User: The target is the ethanolamine utilization protein EutQ, from Alphaproteobacteria.

Target sequence: MTQTKSPARLVKFTDLEFTPRAEGGDQAQLANICSSADGSELGCGMARLRNARLEWTVKYDEVLYVVEGQVRVHTPDGVLTANSKDSIWLPAGTPLVYEAEDALVFFAIHPANWAETKSD

Starting binder sequence: SEEEEYLRELLEFARENGLLEEFEAEFDGEEAREFARLYARFLSDSGYGKSPKVAYEMAKYVMRREKAAR

Structure prediction before any mutation:
């Protein structure tokens, strides 16, 4: 069953609404670009990281793209250090620690509704 | 032994956090010792914050991946 999808649109960086992350909001602010509210299976947004050390296990497949700064992602296999223009692939189930002093990242995840549904 | 101490610490963490039944259902005695070695390694690494929760999750991930490859 397919939800009605929002039409194609421009999302200007300057119009993004950054809000504190539910956990660690003093370290990370997030802004949505698209989500399940658009009828999309792809979720995208941006994150601003400030003196961040955030523990997480991704519940989705994720790509991070570093727009500005450096992000270090500690994984079971070591530390992935990404600078501006680098990408990090994080498959669902990966336990990690995000670490950054001052960074801006784009992220894309699948499925977009990971937080709202338990059905596979 | 040092391995036995880490195993006790691991099992205590699992029990205190409601994870023990899941752990015991998934990992037998030899696997539990392997898990404990990984747990100790991640727990000892300051870059991972010396967090038992992080160490447990990372050790579990490695164990599951290695078992799937066997």
């Amino acid at each position: 069953m397919t939800q009605t999808k929002s039409p194609a649109r421009l999302v200007k960086f300057t119009d993004l609404e950054f809000t504190p992350r539910a956990e660690g909001g003093d370290q990370a602010q997030l802004a949505n670009i698209c989500s399940s509210a658009d009828g999309s299976e792809l979720g995208c947004g941006m994150a601003r990281l400030r003196n961040a050390r955030l523990e997480w296990t991704v519940k989705y497949d994720e790509v991070l793209y570093v727009v500005e700064g450096q992000v270090r992602v500690h994984t079971p296999d070591g530390v992935l250090t990404a600078n501006s223009k680098d990408s990090i692939w994080l498959p669902a189930g990966t336990p990690l620690v995000y670490e950054a002093e001052d960074a801006l990242v784009f992220f894309a995840i699948h499925p977009a509704n990971w937080a709202e549904t338990k059905s596979d | 032994s040092e391995e036995e101490e880490y195993l006790r610490e691991l099992l205590e963490f699992a029990r205190e956090n409601g994870l023990l039944e899941e752990f015991e259902a998934e990992f037998d005695g030899e696997e539990a010792r392997e898990f404990a070695r990984l747990y100790a390694r991640f727990l000892s690494d300051s870059g991972y914050g010396k967090s038992p929760k992080v160490a447990y999750e990372m050790a579990k991930y490695v164990m599951r991946r290695e078992k799937a490859a066997r």

Advisor: All structures and binding changes discussed here are computational predictions, not experimental observations.

User: What does Arg41Val/Gly47Gln/Tyr48Phe/Val54Leu do to the binder?

Advisor: Predicted binding is about the same. In the binder's loop, Phe48 lacks the tyrosine's hydrogen bonds to target Arg53 and Thr75, but Gln47 picks up a backbone bond to Arg53, perhaps compensating. Leu54 still lies against target Glu55, and Val41 makes no lasting contact. The starting design remains the parent sequence.

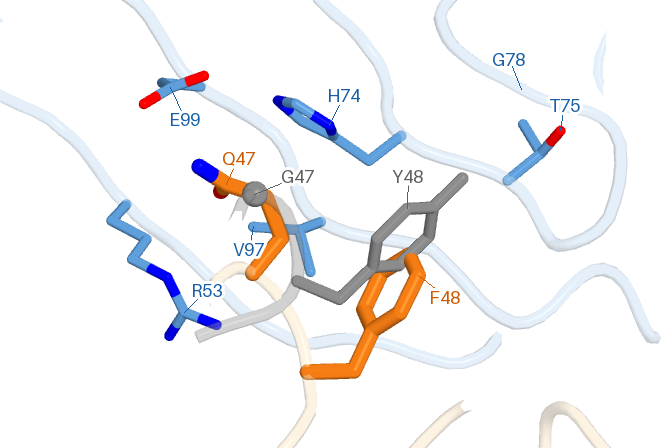
Tyr48Phe and Gly47Gln near Arg53, His74 and Thr75, with old side chains gray, new ones orange and target residues blue. Throughout, dashed lines are the polar contacts of just the one model drawn; the discussion ignores those that don't recur across predictions.

User: How about Arg41Ile/Phe42Tyr/Glu57Asp/Tyr61Glu?

Advisor: Predicted binding is far weaker, and the mutant has no reliable placement. Binder Tyr61, in helix 4, had rested on target Pro76 and Pro95. Aromatic rings suit proline surfaces better than a carboxylate does, so Tyr61Glu is a suspect, though not isolated.

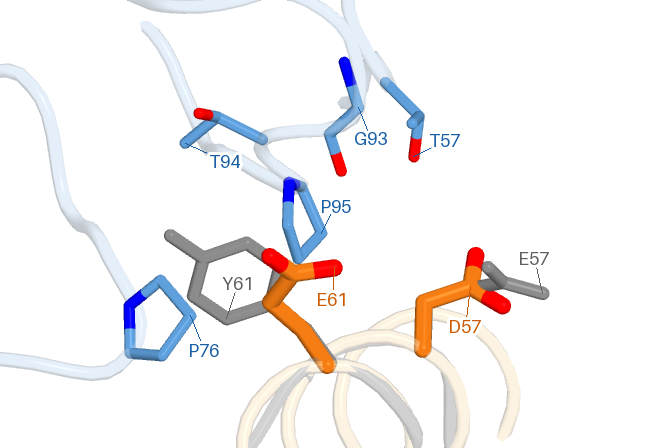
Tyr61Glu and Glu57Asp near Thr57, Pro76 and Pro95, overlaid on the parent's pose.

User: And Val62Arg alone?

Advisor: It leaves predicted binding essentially unchanged. The helix 4 valine only grazed target Pro76, whereas arginine lies against it, hydrogen-bonds to its backbone and forms a salt bridge with target Asp77. These additions bring no clear gain, so the parent sequence stays.

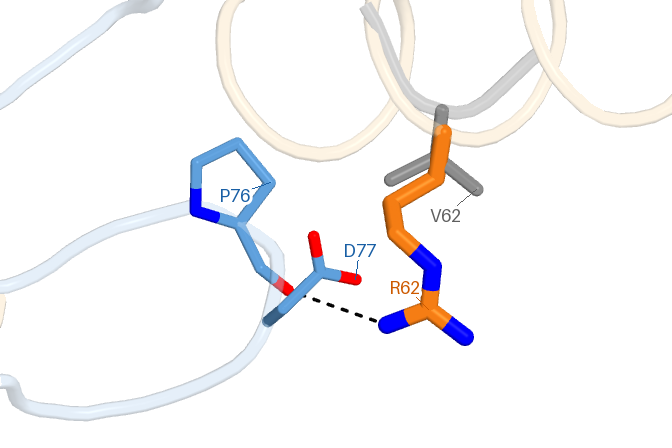
Val62Arg beside Pro76 and Asp77.

User: What happens with Phe42Ile/Val54Trp/Met58Ser/Arg65His?

Advisor: This mutant has much weaker predicted binding and no dependable pose. All four positions contacted the target. Met58, in helix 4, covered target Thr75, Pro76, Pro95 and Leu96, which a small, polar serine probably cannot do. Tryptophan may also crowd the space Val54 filled.

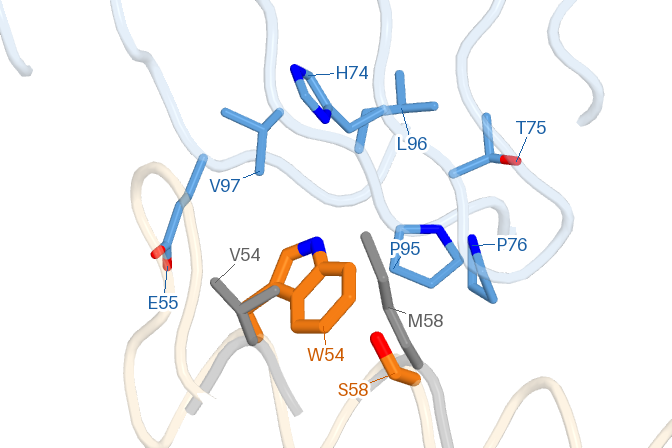
Val54Trp and Met58Ser near Glu55, Pro76, Pro95 and Val97.

User: What about Ser51Asn/Arg65Asn?

Advisor: Predicted binding weakens, and the pose becomes uncertain. Binder Arg65, in helix 4, formed a salt bridge with target Asp77, which neutral asparagine cannot replace. That may explain it, although the loop's Ser51, which brushed target Glu55, changes too.

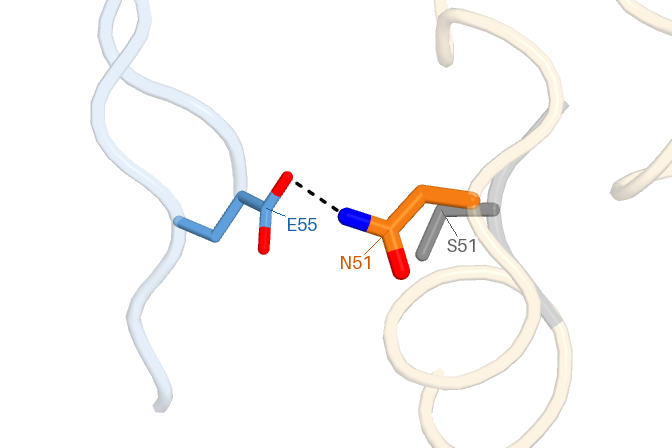
Ser51Asn beside Glu55.

User: How does Tyr48Asp/Ser51Glu fare?

Advisor: There is little change in predicted binding, and the parent sequence stays. Asp48 only skims target His74, Glu51 has no persistent contact, and binder Met58 now reaches His74. The tyrosine's many contacts appear dispensable.

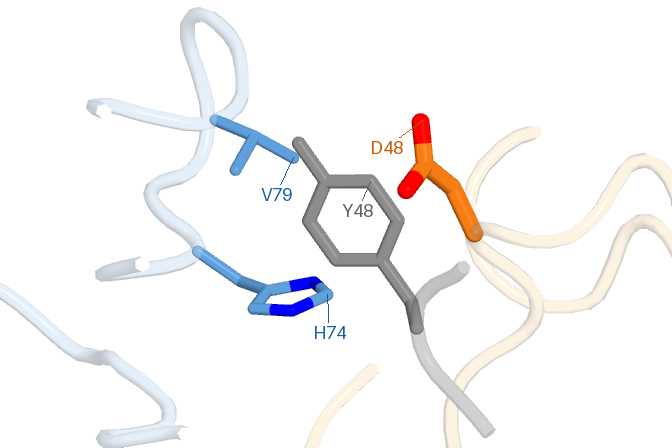
Tyr48Asp near His74 and Val79, with the old binder overlaid on the new pose.

User: And Tyr48Asn?

Advisor: Predicted binding is stronger. Asparagine makes only glancing contact with target Arg53, His74 and Val97, while binder Gly47 gains a backbone hydrogen bond to Arg53. A small, neutral side chain may let the loop settle better, though the contacts alone do not establish that. This mutant becomes the parent sequence.

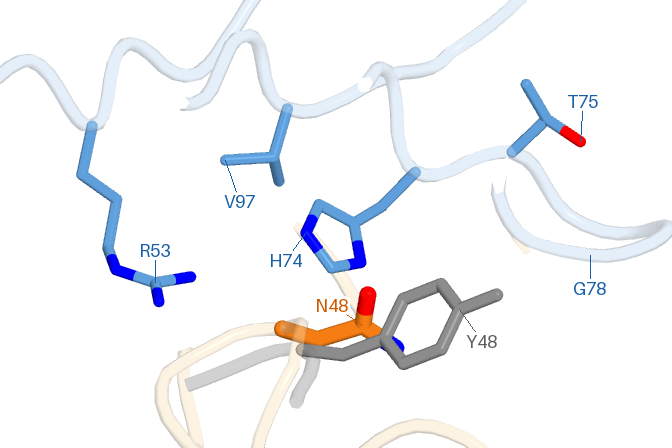
Tyr48Asn near Arg53, His74 and Val97.

User: What does Gly47Ala/Glu57Lys do?

Advisor: It gives weaker predicted binding. Ala47 leans on target His74 but loses the glycine's backbone bond to target Arg53. In helix 4, Lys57 gains a hydrogen bond to target Thr57. The lost loop bond may outweigh that gain, but the two effects are not separated.

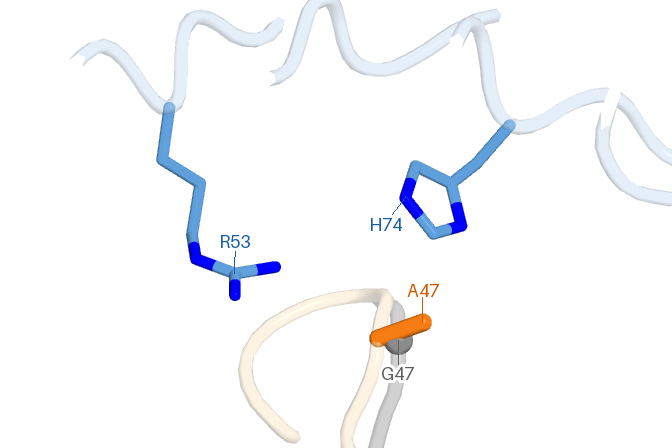
Gly47Ala near Arg53 and His74.

User: What about Gly47Leu/Tyr61Asp?

Advisor: Predicted binding is far weaker, with no trustworthy pose. The parent's Gly47 bonded to target Arg53, and its Tyr61 covered target Pro76, Gly93 and Pro95. An acid again replaces that ring, plausibly leaving the prolines uncovered, though leucine may contribute.

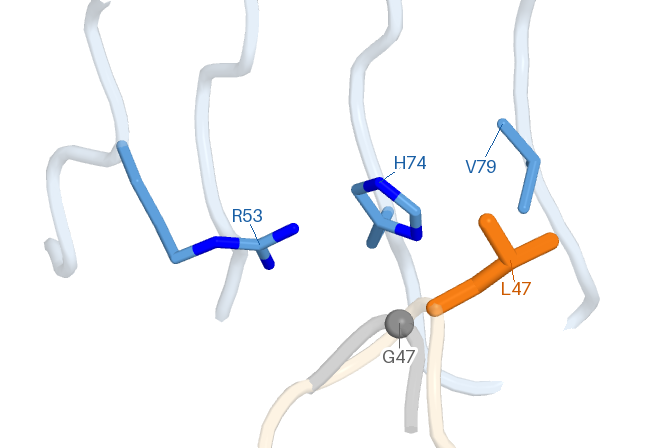
Gly47Leu near Arg53, His74 and Val79, overlaid on the parent's pose.

User: And Glu57His/Glu66Ala?

Advisor: The pair weakens predicted binding. His57 grazes target Thr57 and Pro95 just as the glutamate did, and position 66, also in helix 4, has no lasting contact either way. The contacts do not explain the loss.

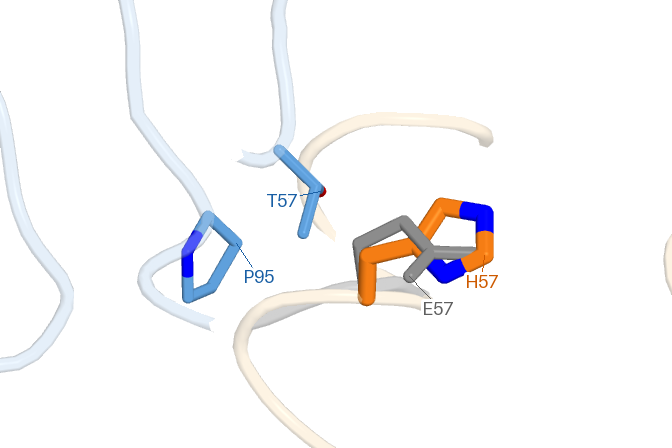
Glu57His near Thr57 and Pro95.

User: What comes of Phe23Met/Glu30Asp?

Advisor: Predicted binding holds steady. These positions, in helices 2 and 3, do not engage the target before or after, and both substitutions are conservative. The parent sequence is kept.

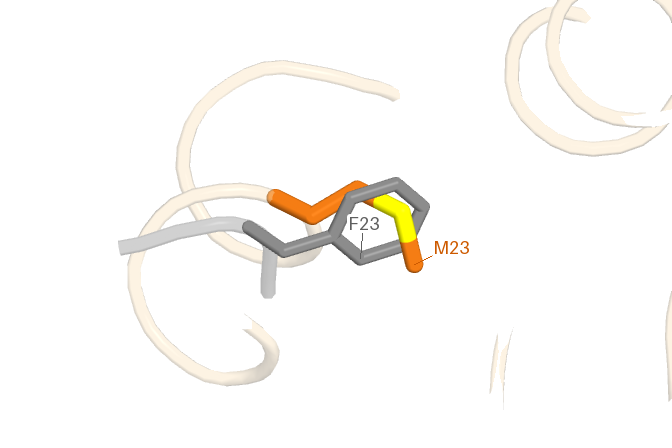
Phe23Met, with no target residue close enough to draw.

User: How about Gly49Tyr/Arg65His?

Advisor: Here predicted binding is weaker. His65 loses the salt bridge to target Asp77, and Tyr49 merely brushes target Arg53, as glycine did. Binder Asn48 gains a hydrogen bond to target His74, but Gly47 loses its bond to Arg53. Either loss could matter.

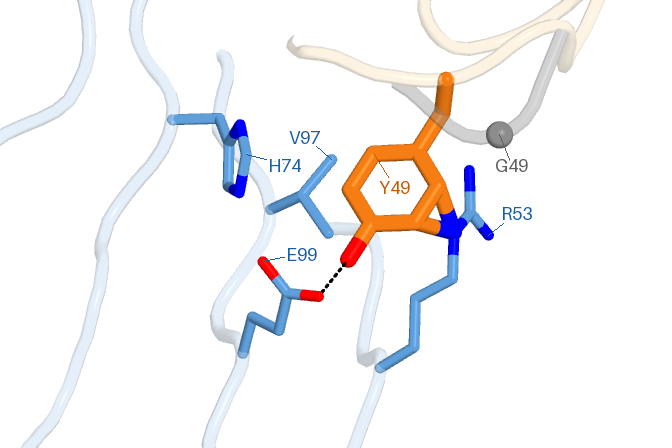
Gly49Tyr near Arg53 and His74.

User: What does Gly47Tyr/Ser51Arg/Met58Ile/Tyr61His give?

Advisor: Much weaker predicted binding, and no reliable placement. In the parent sequence, Gly47 and Ser51 hydrogen-bond to target Arg53 and Glu55 respectively, while Met58 and Tyr61 cover the target's prolines. Branched isoleucine and the smaller, polar histidine may fit that surface poorly, but no mutation can be singled out.

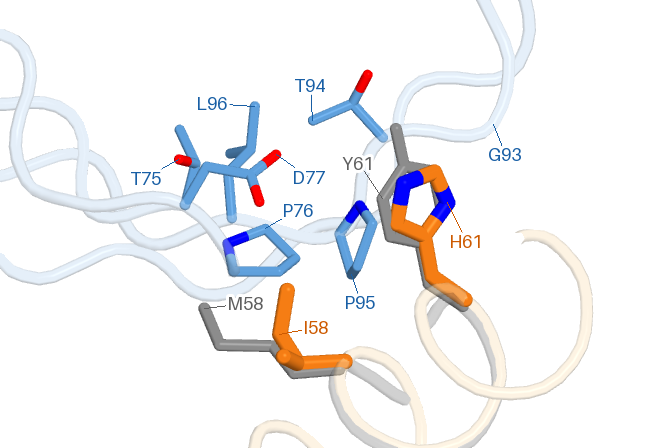
Met58Ile and Tyr61His near Thr75, Pro76 and Pro95, overlaid on the parent's pose.

User: And Asn48Gln/Lys53Leu/Tyr61His/Arg65Glu?

Advisor: Predicted binding is again far weaker, without a convincing pose. Glu65 replaces the partner of target Asp77 with a like charge, which would be expected to repel it, and the Tyr61 ring is lost too. Binder Asn48 and Lys53 had only light contacts.

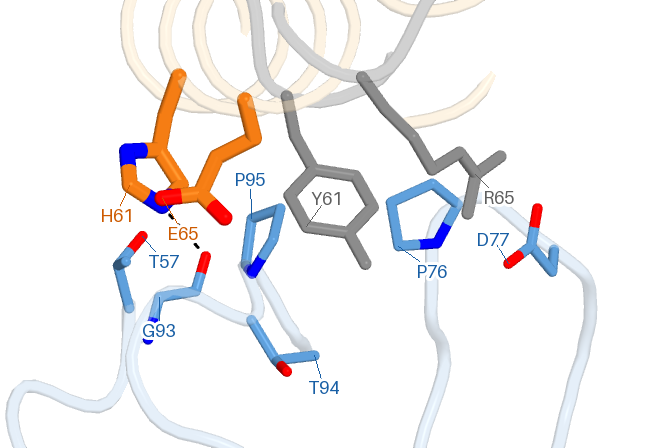
Tyr61His and Arg65Glu near Pro76, Asp77 and Pro95.

User: What about Ser46Asp/Ser51Asn/Lys53Trp/Glu57Leu?

Advisor: The mutant is predicted to bind far more weakly, and its position is uncertain. Of these binder residues, only Ser51 had a firm contact, its hydrogen bond to target Glu55. Losing it could matter, as could putting hydrophobic side chains at the interface's polar edge.

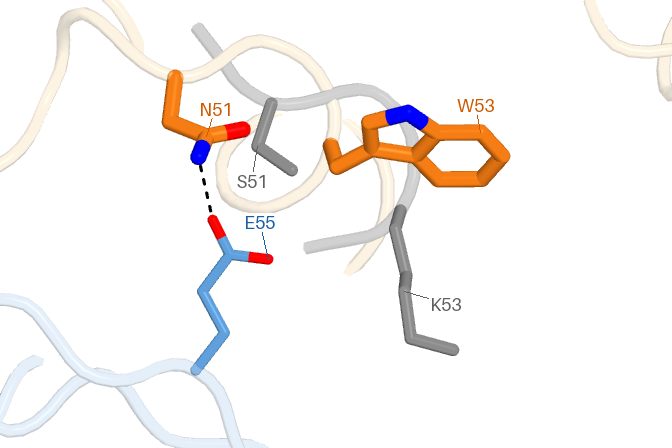
Ser51Asn and Lys53Trp near Glu55.

User: What does Phe42Tyr do by itself?

Advisor: Predicted binding barely moves. The helix 3 ring still rests on target Pro76, and the new hydroxyl bonds to that residue's backbone. The bond may only offset the cost of shedding water. The parent sequence stays.

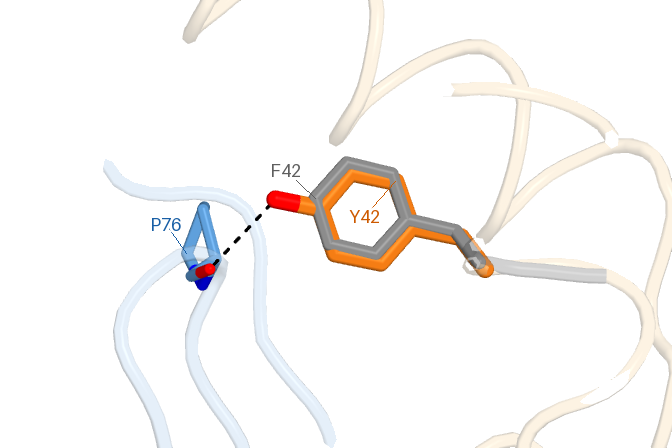
Phe42Tyr beside Pro76.

User: And Lys50Tyr/Met58Phe?

Advisor: Predicted binding is far stronger. Lys50, in the loop, had no lasting contact, but tyrosine lies against target His74 and hydrogen-bonds to it. Phe58 keeps the methionine's contacts with target Thr75, Pro76 and Pro95 and adds His74 and Leu96. Binder Asn48 also settles against His74 and takes over the Arg53 backbone bond from Gly47. The two rings probably cover this surface more fully, though neither can be credited alone. This is the new parent sequence.

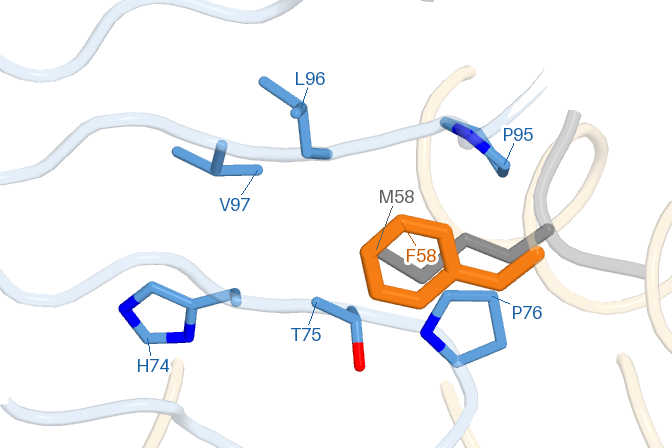
Met58Phe near His74, Thr75, Pro76, Pro95 and Leu96.

User: How does Tyr6Asp/Phe42Tyr/Gly47Glu/Val62Arg fare?

Advisor: It strengthens predicted binding. Tyr42 adds its hydrogen bond to the backbone of target Pro76, and Arg62 lies against that proline more fully than valine did. Asp6, in helix 1, and Glu47 make no persistent contact. Phe42Tyr and Val62Arg were each neutral on earlier parents, so the gain may reflect their combination, the new background or the other two mutations. All four enter the parent sequence.

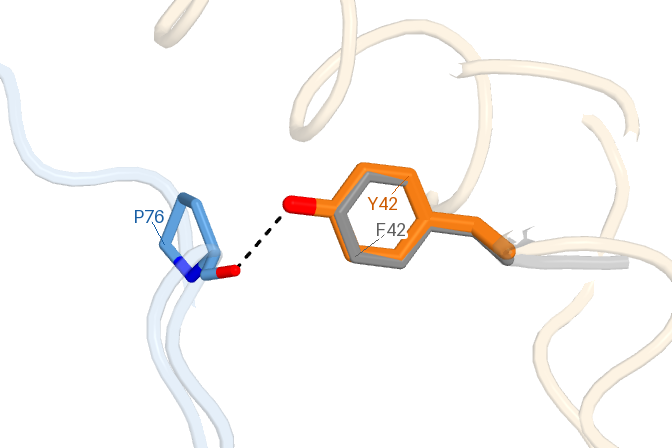
Phe42Tyr beside Pro76.

User: What about Pro52Ala/Glu57Lys?

Advisor: Predicted binding stays level, so neither is kept. Lys57 hydrogen-bonds to target Thr57 and rests on Pro95, both only grazed before, and binder Asn48 gains a bond to target Arg72. Position 52, at the start of helix 4, remains out of contact. Again, extra contacts bring no clear benefit.

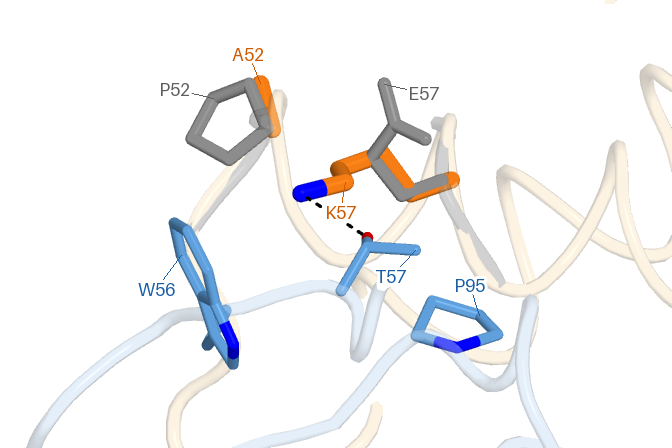
Glu57Lys and Pro52Ala near Trp56, Thr57 and Pro95.

User: Which design is best overall, and what does this target want?

Advisor: The best carries Tyr6Asp/Phe42Tyr/Gly47Glu/Tyr48Asn/Lys50Tyr/Met58Phe/Val62Arg. Its predicted binding is far stronger than the starting design's, with a confidently modelled interface.

Final sequence: SEEEEDLRELLEFARENGLLEEFEAEFDGEEAREFARLYARYLSDSENGYSPKVAYEFAKYRMRREKAAR

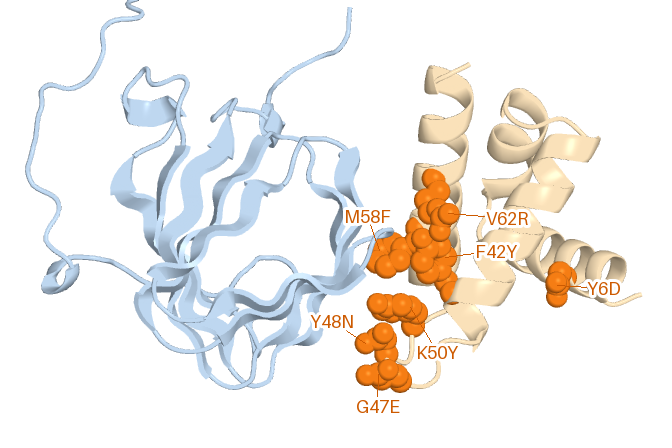
The whole final complex, with the target pale blue, the binder pale orange and side chains that differ from the start as orange spheres.

The predictions favor aromatic cover for the target's His74, Pro76 and Pro95. Binder Phe58 spans all three, Tyr50 meets His74, Tyr61 lies on both prolines, and Tyr42 joins Arg62 against Pro76. Beside them, a modest aliphatic residue at binder position 54 meets target Glu55 and Val97.

Around this core, they favor matched polar partners: a positive Arg65 for target Asp77, a small Ser51 hydrogen-bonding to target Glu55, and a compact, neutral Asn48 whose backbone bonds to target Arg53.

They argue against acids or histidine at binder position 61, serine or isoleucine at 58, tryptophan at 54, and removing the positive charge at 65, although each of these came with other mutations. An added hydrogen bond or salt bridge alone is no guarantee of stronger predicted binding.